Designing a minibinder against YjcQ, one candidate at a time

The target is YjcQ, a protein from Burkholderiales, and the sequence used here may be just one domain of it. The binding site centers on two stretches of strand, with neighboring loops around them. All structures and outcomes here are computational predictions, not measurements, so experiments could tell a different story.

Target sequence: MKRDWDLIRQQLTDIEEDRDVFVDIPKSPRWLDGETEAQYQEKIREYFATSNRICGHVELLAEAGYIEGIKIIRDSTGECHWAITTPRLTMTGHDLLDTMRSNSVWTAVKDIAKKKGIDLTFEVIKQLTGLALKQVVGS

Starting minibinder, 88 residues: GIDTDEVKETLLEALDLDEEDDLYVDIDENGKITIEYKGEPIYSTIYDDDDDDVILVYYVDESGREYLVNIWIDEDGNVVKSRVRQLN

Folding the sequences together gives this model.
């Protein structure tokens, strides 16, 4: 799974603001009356794609020490569940979010990385934030 | 609503907890579950599994052993079954 830095930015923001980071995960699919097998299998594919992407990023943030109070649990079918106490950002989680708060600066960081063909990492984001800030302020 | 006394009894047995009066289980008006043991919060959630609600609990004991408990709740709020497994 490639890191989706827009999703990471959104998840950190949601946790800081006490919002549900799992809200976009649909309910586990059921085969509804009148659905074909193909329609049902597409719902299953979309469910797991969404669930694994969101839960996978939450796990990465927790493993890296950016968030606390969320545990991701996978059952024998591979379906993702979560258990919580009080979700929160750690100090380093706040520091990471601070580098990407501004919409205009964050957009500029992504544009610079795309133009240069550079993959985003935390170190690259920190460096490009400096360049992006000069572009936004100098405009 | 969910019979929190039955949930508590189920957790005491599943996790072999010896301090019965120190286990707290609450479900608020919005359906948010809160579980504490000896003043420490325990990871939990409620999710939908077909016609049942399932309470999921993740507990780490003093020795660092990790347990996962599933508790199935029927439409009347009663515990119908549970499962506990050690993860490590």
């Amino acid at each position: 799974m490639k890191r989706d830095w827009d999703l990471i930015r959104q998840q950190l923001t949601d946790i800081e603001e006490d919002r549900d980071v799992f809200v976009d995960i649909p309910k586990s699919p059921r085969w509804l009356d009148g659905e074909t097998e193909a329609q049902y299998q597409e719902k299953i594919r979309e469910y797991f794609a969404t669930s694994n992407r969101i839960c996978g990023h939450v796990e990465l943030l927790a493993e890296a020490g950016y968030i606390e109070g969320i545990k991701i649990i996978r059952d024998s079918t591979g379906e993702c569940h979560w258990a919580i106490t009080t979700p929160r950002l750690t100090m380093t989680g706040h520091d990471l979010l601070d580098t990407m708060r501004s919409n205009s600066v964050w957009t500029a960081v992504k544009d610079i990385a795309k133009k240069k063909g550079i993959d985003l990492t935390f170190e690259v984001i920190k460096q490009l934030t400096g360049l992006a800030l000069k572009q936004v302020v100098g405009s | 609503g969910i019979d929190t006394d039955e949930v508590k009894e189920t957790l005491l047995e599943a996790l072999d907890l010896d301090e019965e009066d120190d286990l707290y289980v609450d479900i608020d008006e919005n359906g948010k579950i809160t579980i504490e043991y000896k003043g420490e919060p325990i990871y939990s959630t409620i999710y939908d599994d077909d016609d049942d609600d399932v309470i999921l609990v993740y507990y780490v004991d003093e020795s660092g052993r990790e347990y996962l408990v599933n508790i199935w709740i029927d439409e009347d709020g009663n515990v119908v079954k549970s499962r506990v497994r050690q993860l490590n």

On the target, one stretch supplies I70, K71, I73, R74 and D75, and the other runs from H81 to I84. The loops add K27, R30, G69, T85 and T86.

In the starting design, the binder's third strand lies along the target, with S44 making a backbone-to-backbone hydrogen bond to target I84. Further along, binder T45 rests on target W82 and A83, binder Y47 meets target H81, and binder D50 forms a salt bridge with target R30. In the loop before that strand, binder P41 and Y43 both reach the target. From the next two strands, binder Y58 and L68 touch target K71 and I73, respectively.

A script chooses the mutations, always on the binder. Each candidate is built from and compared with the incumbent, the best design so far.

The first candidate combines Y58F and L68V, and is expected to be a weaker binder. Without its hydroxyl, the ring at 58 keeps target K71 and adds I73 and A83, while the smaller valine still reaches target I73. But the pose shifts. Binder Y47 gains a contact with target D75 and hydrogen bonds to S76, while binder P41 leaves target T85 and binder Y43 leaves G69 and I70. The new contacts apparently fail to pay for the lost ones, though neither mutation can be singled out.

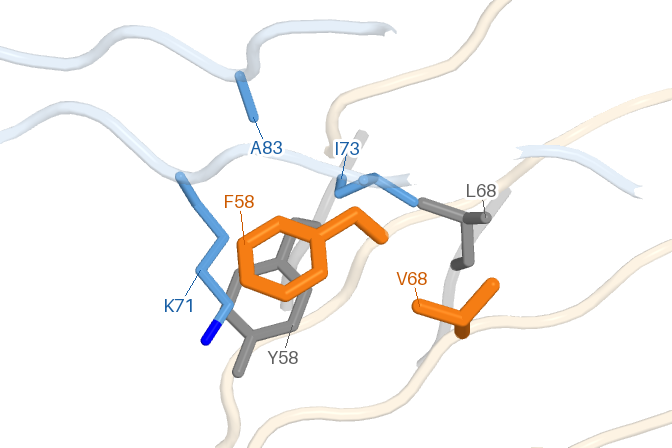
Y58F and L68V beside target K71, I73 and A83, with old side chains in gray, new ones in orange and target residues in blue. Dashes in these pictures mark polar contacts in a single prediction; the discussion ignores those that don't recur across predictions.

Y43S is predicted to impair binding severely. The tyrosine spans both stretches of the site, lying against target G69, I70 and K71 on one side and A83, I84 and T85 on the other. With serine, the model cannot place the binder reliably. Serine keeps a hydroxyl but has no ring, which suggests that the tyrosine's reach and broad surface are what matter.

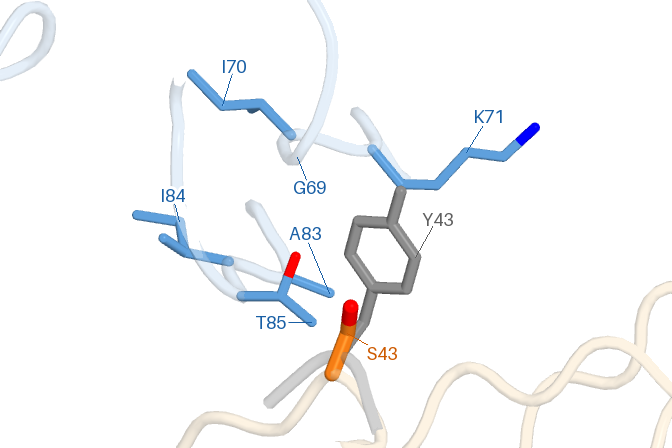
Y43S with target G69, I70, K71, A83, I84 and T85.

With Y58M, the result is a large predicted loss. In the binder's fourth strand, Y58 lies against target K71, whose long hydrocarbon stem can make a good partner for an aromatic face. Methionine is hydrophobic too, but thinner and more flexible, and no convincing complex emerges. The flat, rigid ring may be the useful feature.

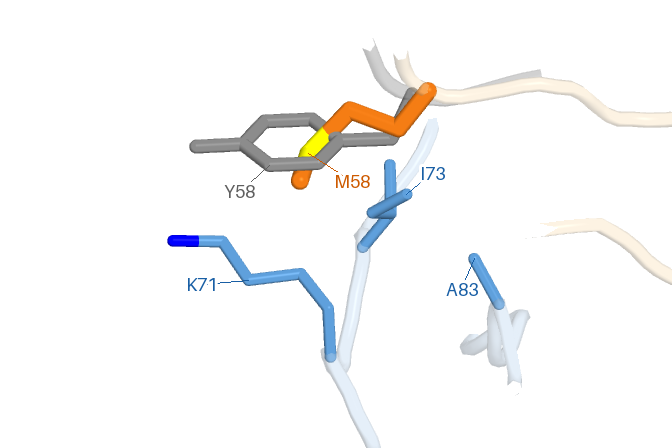
Y58M near target K71, I73 and A83.

S44W is predicted to be harmless, though it brings no gain. The backbone hydrogen bond to target I84 survives, as it can when only a side chain changes, and the tryptophan adds some packing against that same residue. An extra contact need not mean a better design, and serine stays.

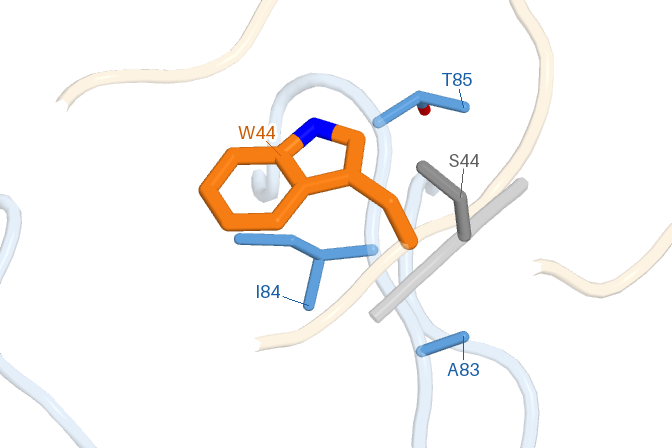
S44W alongside target A83, I84 and T85.

Together, P41M and I42V are expected to enhance affinity. Both sit in the loop leading into the binder's third strand. Methionine rests on target T85 as proline did, and valine, like isoleucine, only grazes target I84 and T85. Removing a proline frees the backbone and valine trims a little bulk, but the contacts do not explain the gain or say which mutation supplies it. Both are carried forward in the new incumbent.

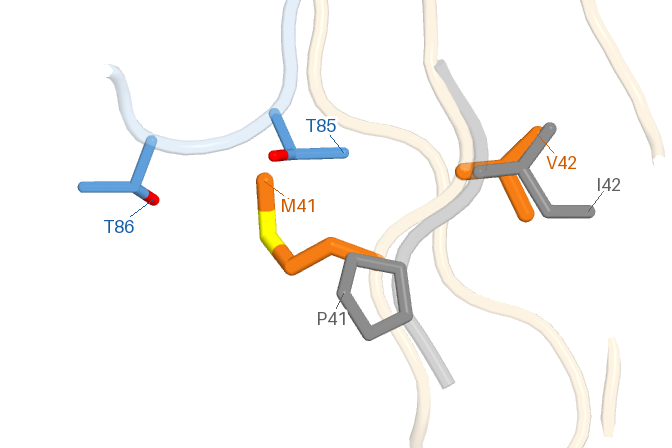
P41M and I42V next to target T85 and T86.

Y47S leaves predicted binding about where it was. The tyrosine, in the third strand, leans on target H81, whereas serine finds no lasting partner. The same substitution was very costly at 43, so this ring seems to contribute much less. With nothing gained, the incumbent keeps Y47.

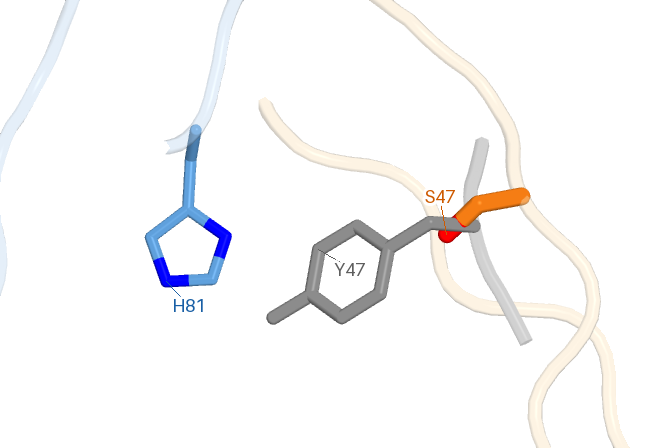
Y47S and target H81.

V42F is expected to reduce affinity. Phenylalanine is much larger than valine, yet it still only brushes target I84 and T85. The loop may accommodate the bulk poorly, although nothing in the contacts shows why the design suffers.

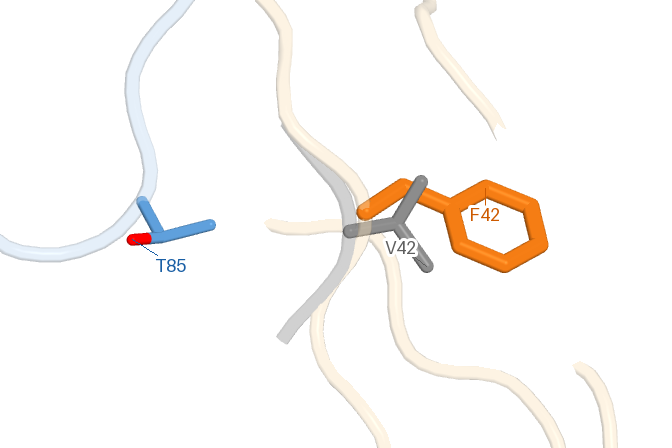
V42F beside target T85.

Pairing Y43E with S44T gives a much weaker predicted binder, for which the model finds no dependable pose. Glutamate puts a flexible, charged side chain where the ring bridged the site, and threonine adds a branch at the residue that hydrogen-bonds to target I84. Given the result with Y43S, losing the ring is the likelier cause, but threonine is not tested separately.

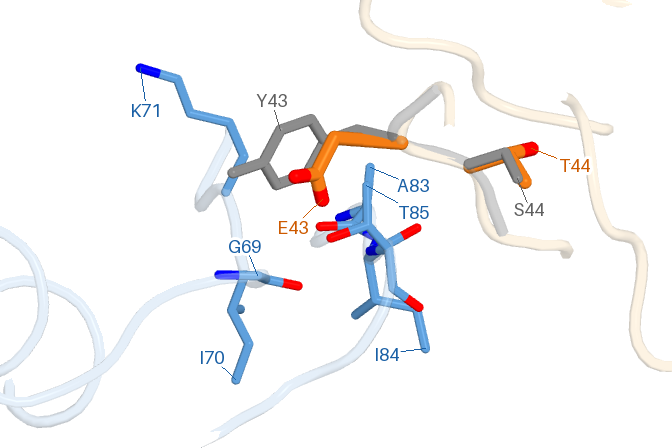
Y43E and S44T laid onto the incumbent's pose, with target G69, I70, K71, A83, I84 and T85.

L68E is a predicted gain. This position, in the binder's fifth strand, touches target I73 both before and after the mutation. Glutamate's two methylene groups can still pack against an isoleucine while its charged tip stays in water. The charge might also suit a site containing K71 and R74, but no new salt bridge appears, so that is speculation. E68 joins the incumbent.

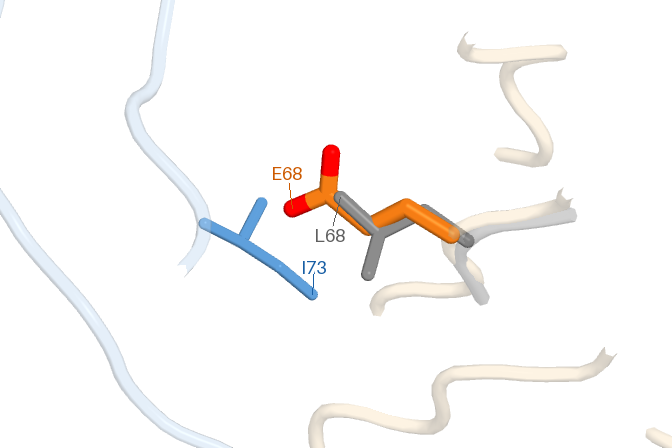
L68E against target I73.

T45N is predicted to improve binding. In the third strand, threonine simply rested on target W82 and A83. Asparagine keeps the W82 contact and adds a hydrogen bond to that residue's backbone, while binder L56, in the fourth strand, now settles against target W82 and A83. Backbone groups along a strand's edge are natural partners for an amide, and removing threonine's branch may give the leucine room to approach. The incumbent now carries N45 as well.

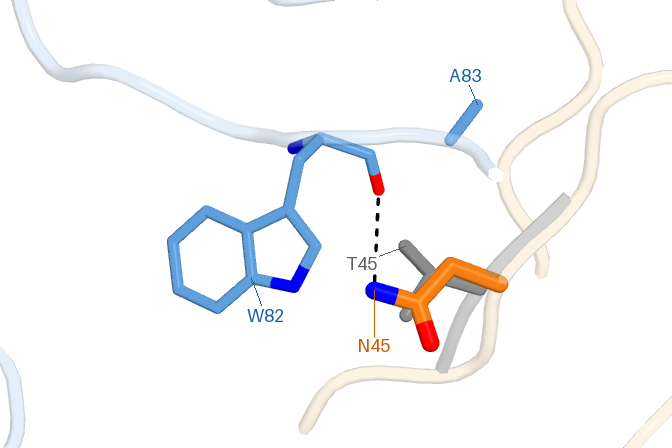
T45N with target W82 and A83.

The combination of V42I and E66L is expected to reduce affinity sharply. Beforehand, binder V42 only skims target I84 and T85, and binder E66, in the fifth strand, only skims target K71. Afterward the binder has no reliable placement. Isoleucine at 42 was compatible with a bound pose in the starting design, which casts suspicion on E66L and the loss of a negative charge near a lysine. The pair cannot establish that, however.

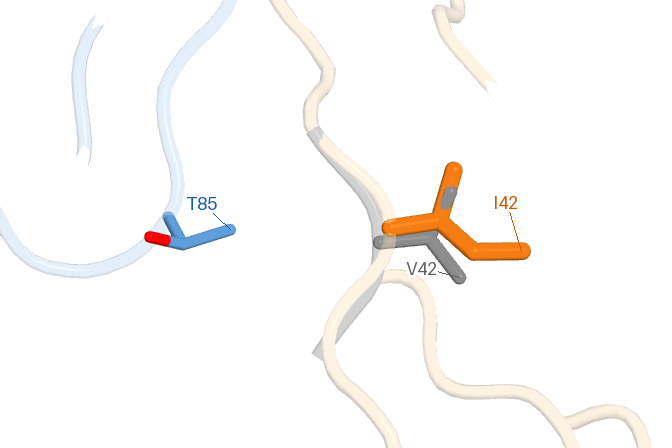
V42I laid onto the incumbent's pose, near target T85.

M41P with I73V makes little difference to predicted affinity. The restored proline sits on target T85 just as methionine did. The binder's own residue 73, in its fifth strand, has no persistent contact with the target as either isoleucine or valine. The incumbent stays.

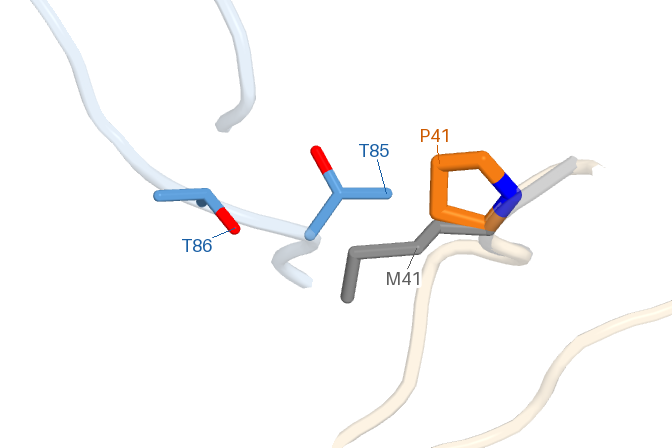
M41P near target T85 and T86.

Y43E with E68L is predicted to be very harmful. There is a pose to inspect this time: glutamate at 43 retains target A83, I84 and T85 but gives up G69, I70 and K71. Leucine at 68 still touches target I73. Elsewhere, binder L56 comes away from target W82 and A83, and binder Y58 loses a contact with target I73 that it has in the incumbent. Glutamate seems to cover only one side of the tyrosine's footprint, but the candidate also undoes the helpful L68E, so both mutations may contribute.

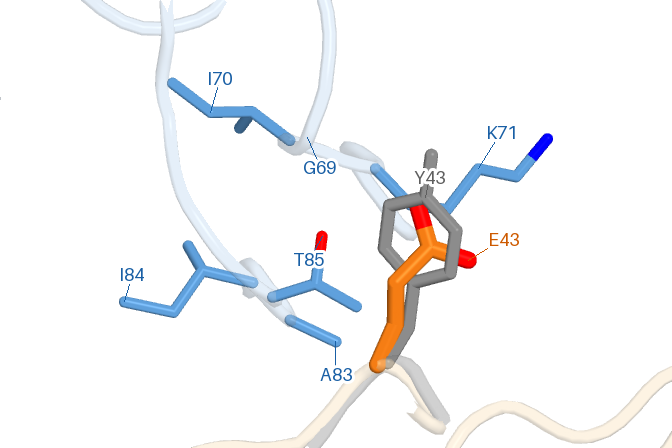
Y43E among target G69, I70, K71, A83, I84 and T85.

For M41P combined with D74N, the prediction is essentially unchanged binding. Position 41 again keeps its contact with target T85. Binder residue 74 lies in a loop and makes no regular contact with the target, with or without its charge, so there is little at the interface for that mutation to alter. Neither is kept.

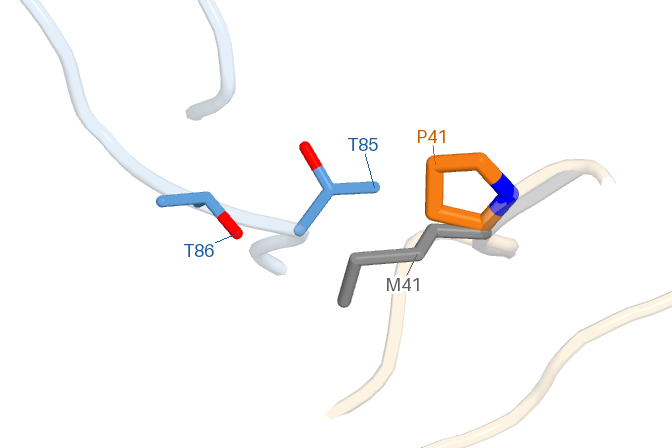
M41P beside target T85 and T86.

S44W, applied to the current incumbent, is predicted to impair binding. The backbone hydrogen bond to target I84 holds, but the tryptophan no longer adds the packing it offered earlier, and binder L56 loses target W82. That leucine contact arrived with T45N, so the bulky ring may disturb an arrangement the earlier design did not have. A mutation's effect can depend on the rest of the sequence.

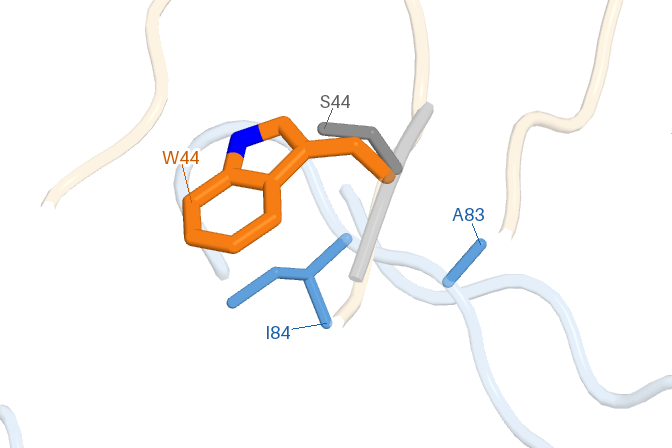
S44W next to target A83 and I84.

Y58M on this incumbent is expected to be a far weaker binder. The tyrosine now lies against both K71 and I73 of the target, and with methionine the model again fails to settle on a pose. The same result in two backgrounds strengthens the inference that hydrophobicity alone is not enough here.

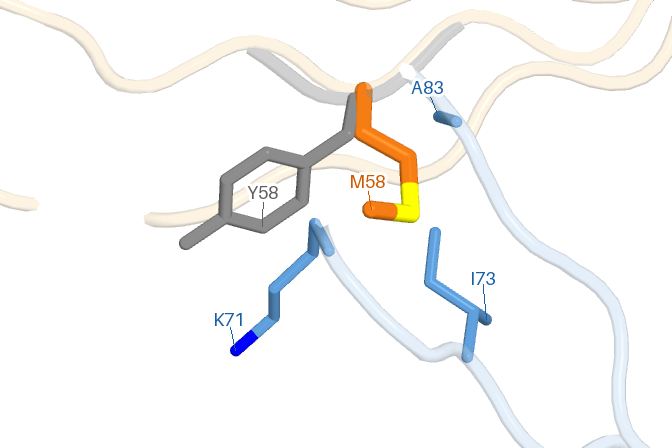
Y58M laid onto the incumbent's pose, with target K71, I73 and A83.

Y43V brings a large predicted loss, with no trustworthy bound arrangement. Valine is nonpolar, but probably too short to stretch from target G69, I70 and K71 across to A83, I84 and T85. Serine, glutamate and valine differ widely in chemistry, and what they all lack is the tyrosine's broad ring.

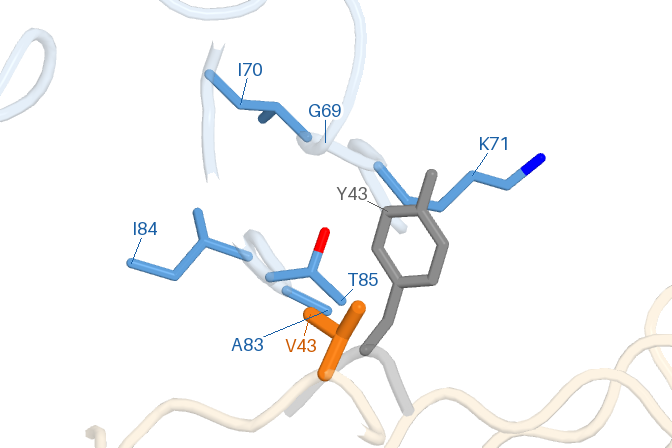
Y43V with target G69, I70, K71, A83, I84 and T85.

M41P on its own is predicted to be harmless, with no benefit either, so methionine stays. Both residues rest on target T85. Since the methionine is dispensable here, I42V may have supplied the earlier joint gain, although it was never tried alone and the design has changed since then.

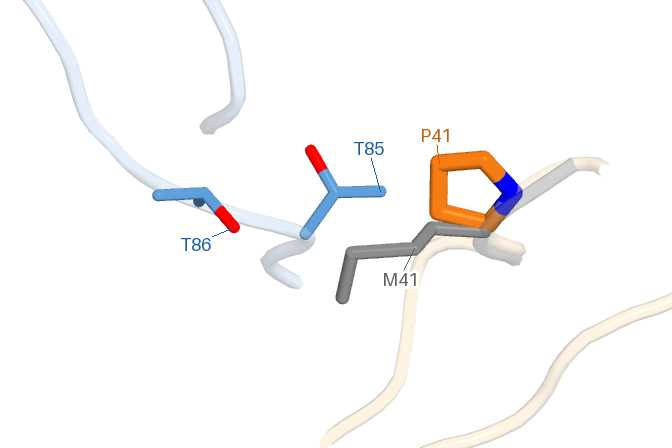
M41P with target T85 and T86.

The best design overall carries P41M, I42V, T45N and L68E, and is expected to be a much stronger binder than the start. Its modelled interface is confident. Alongside the contacts at 41, 43, 44, 45, 47, 50, 58 and 68, binder L56 lies against target I73, W82 and A83, and binder R85, in the sixth strand, hydrogen-bonds to the backbone of target R74.

Final sequence: GIDTDEVKETLLEALDLDEEDDLYVDIDENGKITIEYKGEMVYSNIYDDDDDDVILVYYVDESGREYEVNIWIDEDGNVVKSRVRQLN

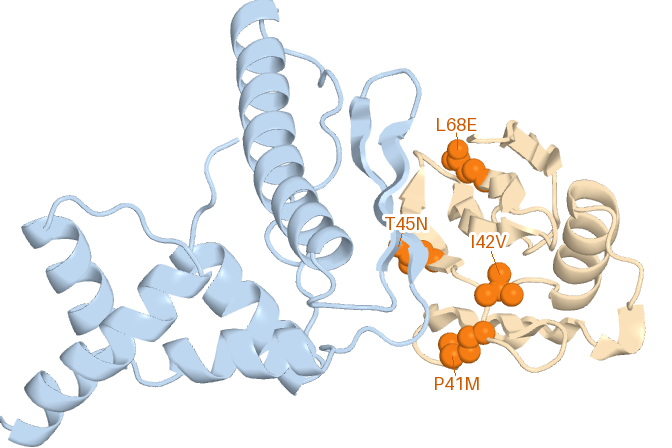
The final complex, with the target in pale blue, the binder in pale orange and side chains that differ from the start as orange spheres.

Against this target, the predictions favor a binder that lays a strand along W82 to I84 and covers the neighboring surface with two tyrosines. Binder Y43 bridges the two stretches of the site, and binder Y58 lies against target K71 and I73. Along the strand, the model prefers a small residue at 44, whose backbone pairs with target I84, and an asparagine at 45 that bonds to the backbone of target W82, with binder L56 packed close by. At 68, glutamate does better than leucine. The salt bridge from binder D50 to target R30 is present at the start and the end, but its worth is untested.

The predictions leave some freedom at binder position 41, which takes proline or methionine, and at 47, which tolerates serine. They argue against phenylalanine at 42, tryptophan at 44 in the final setting and, more tentatively, leucine in place of E66. Above all, they warn against trading the ring at 43 or 58 for a smaller or more flexible side chain.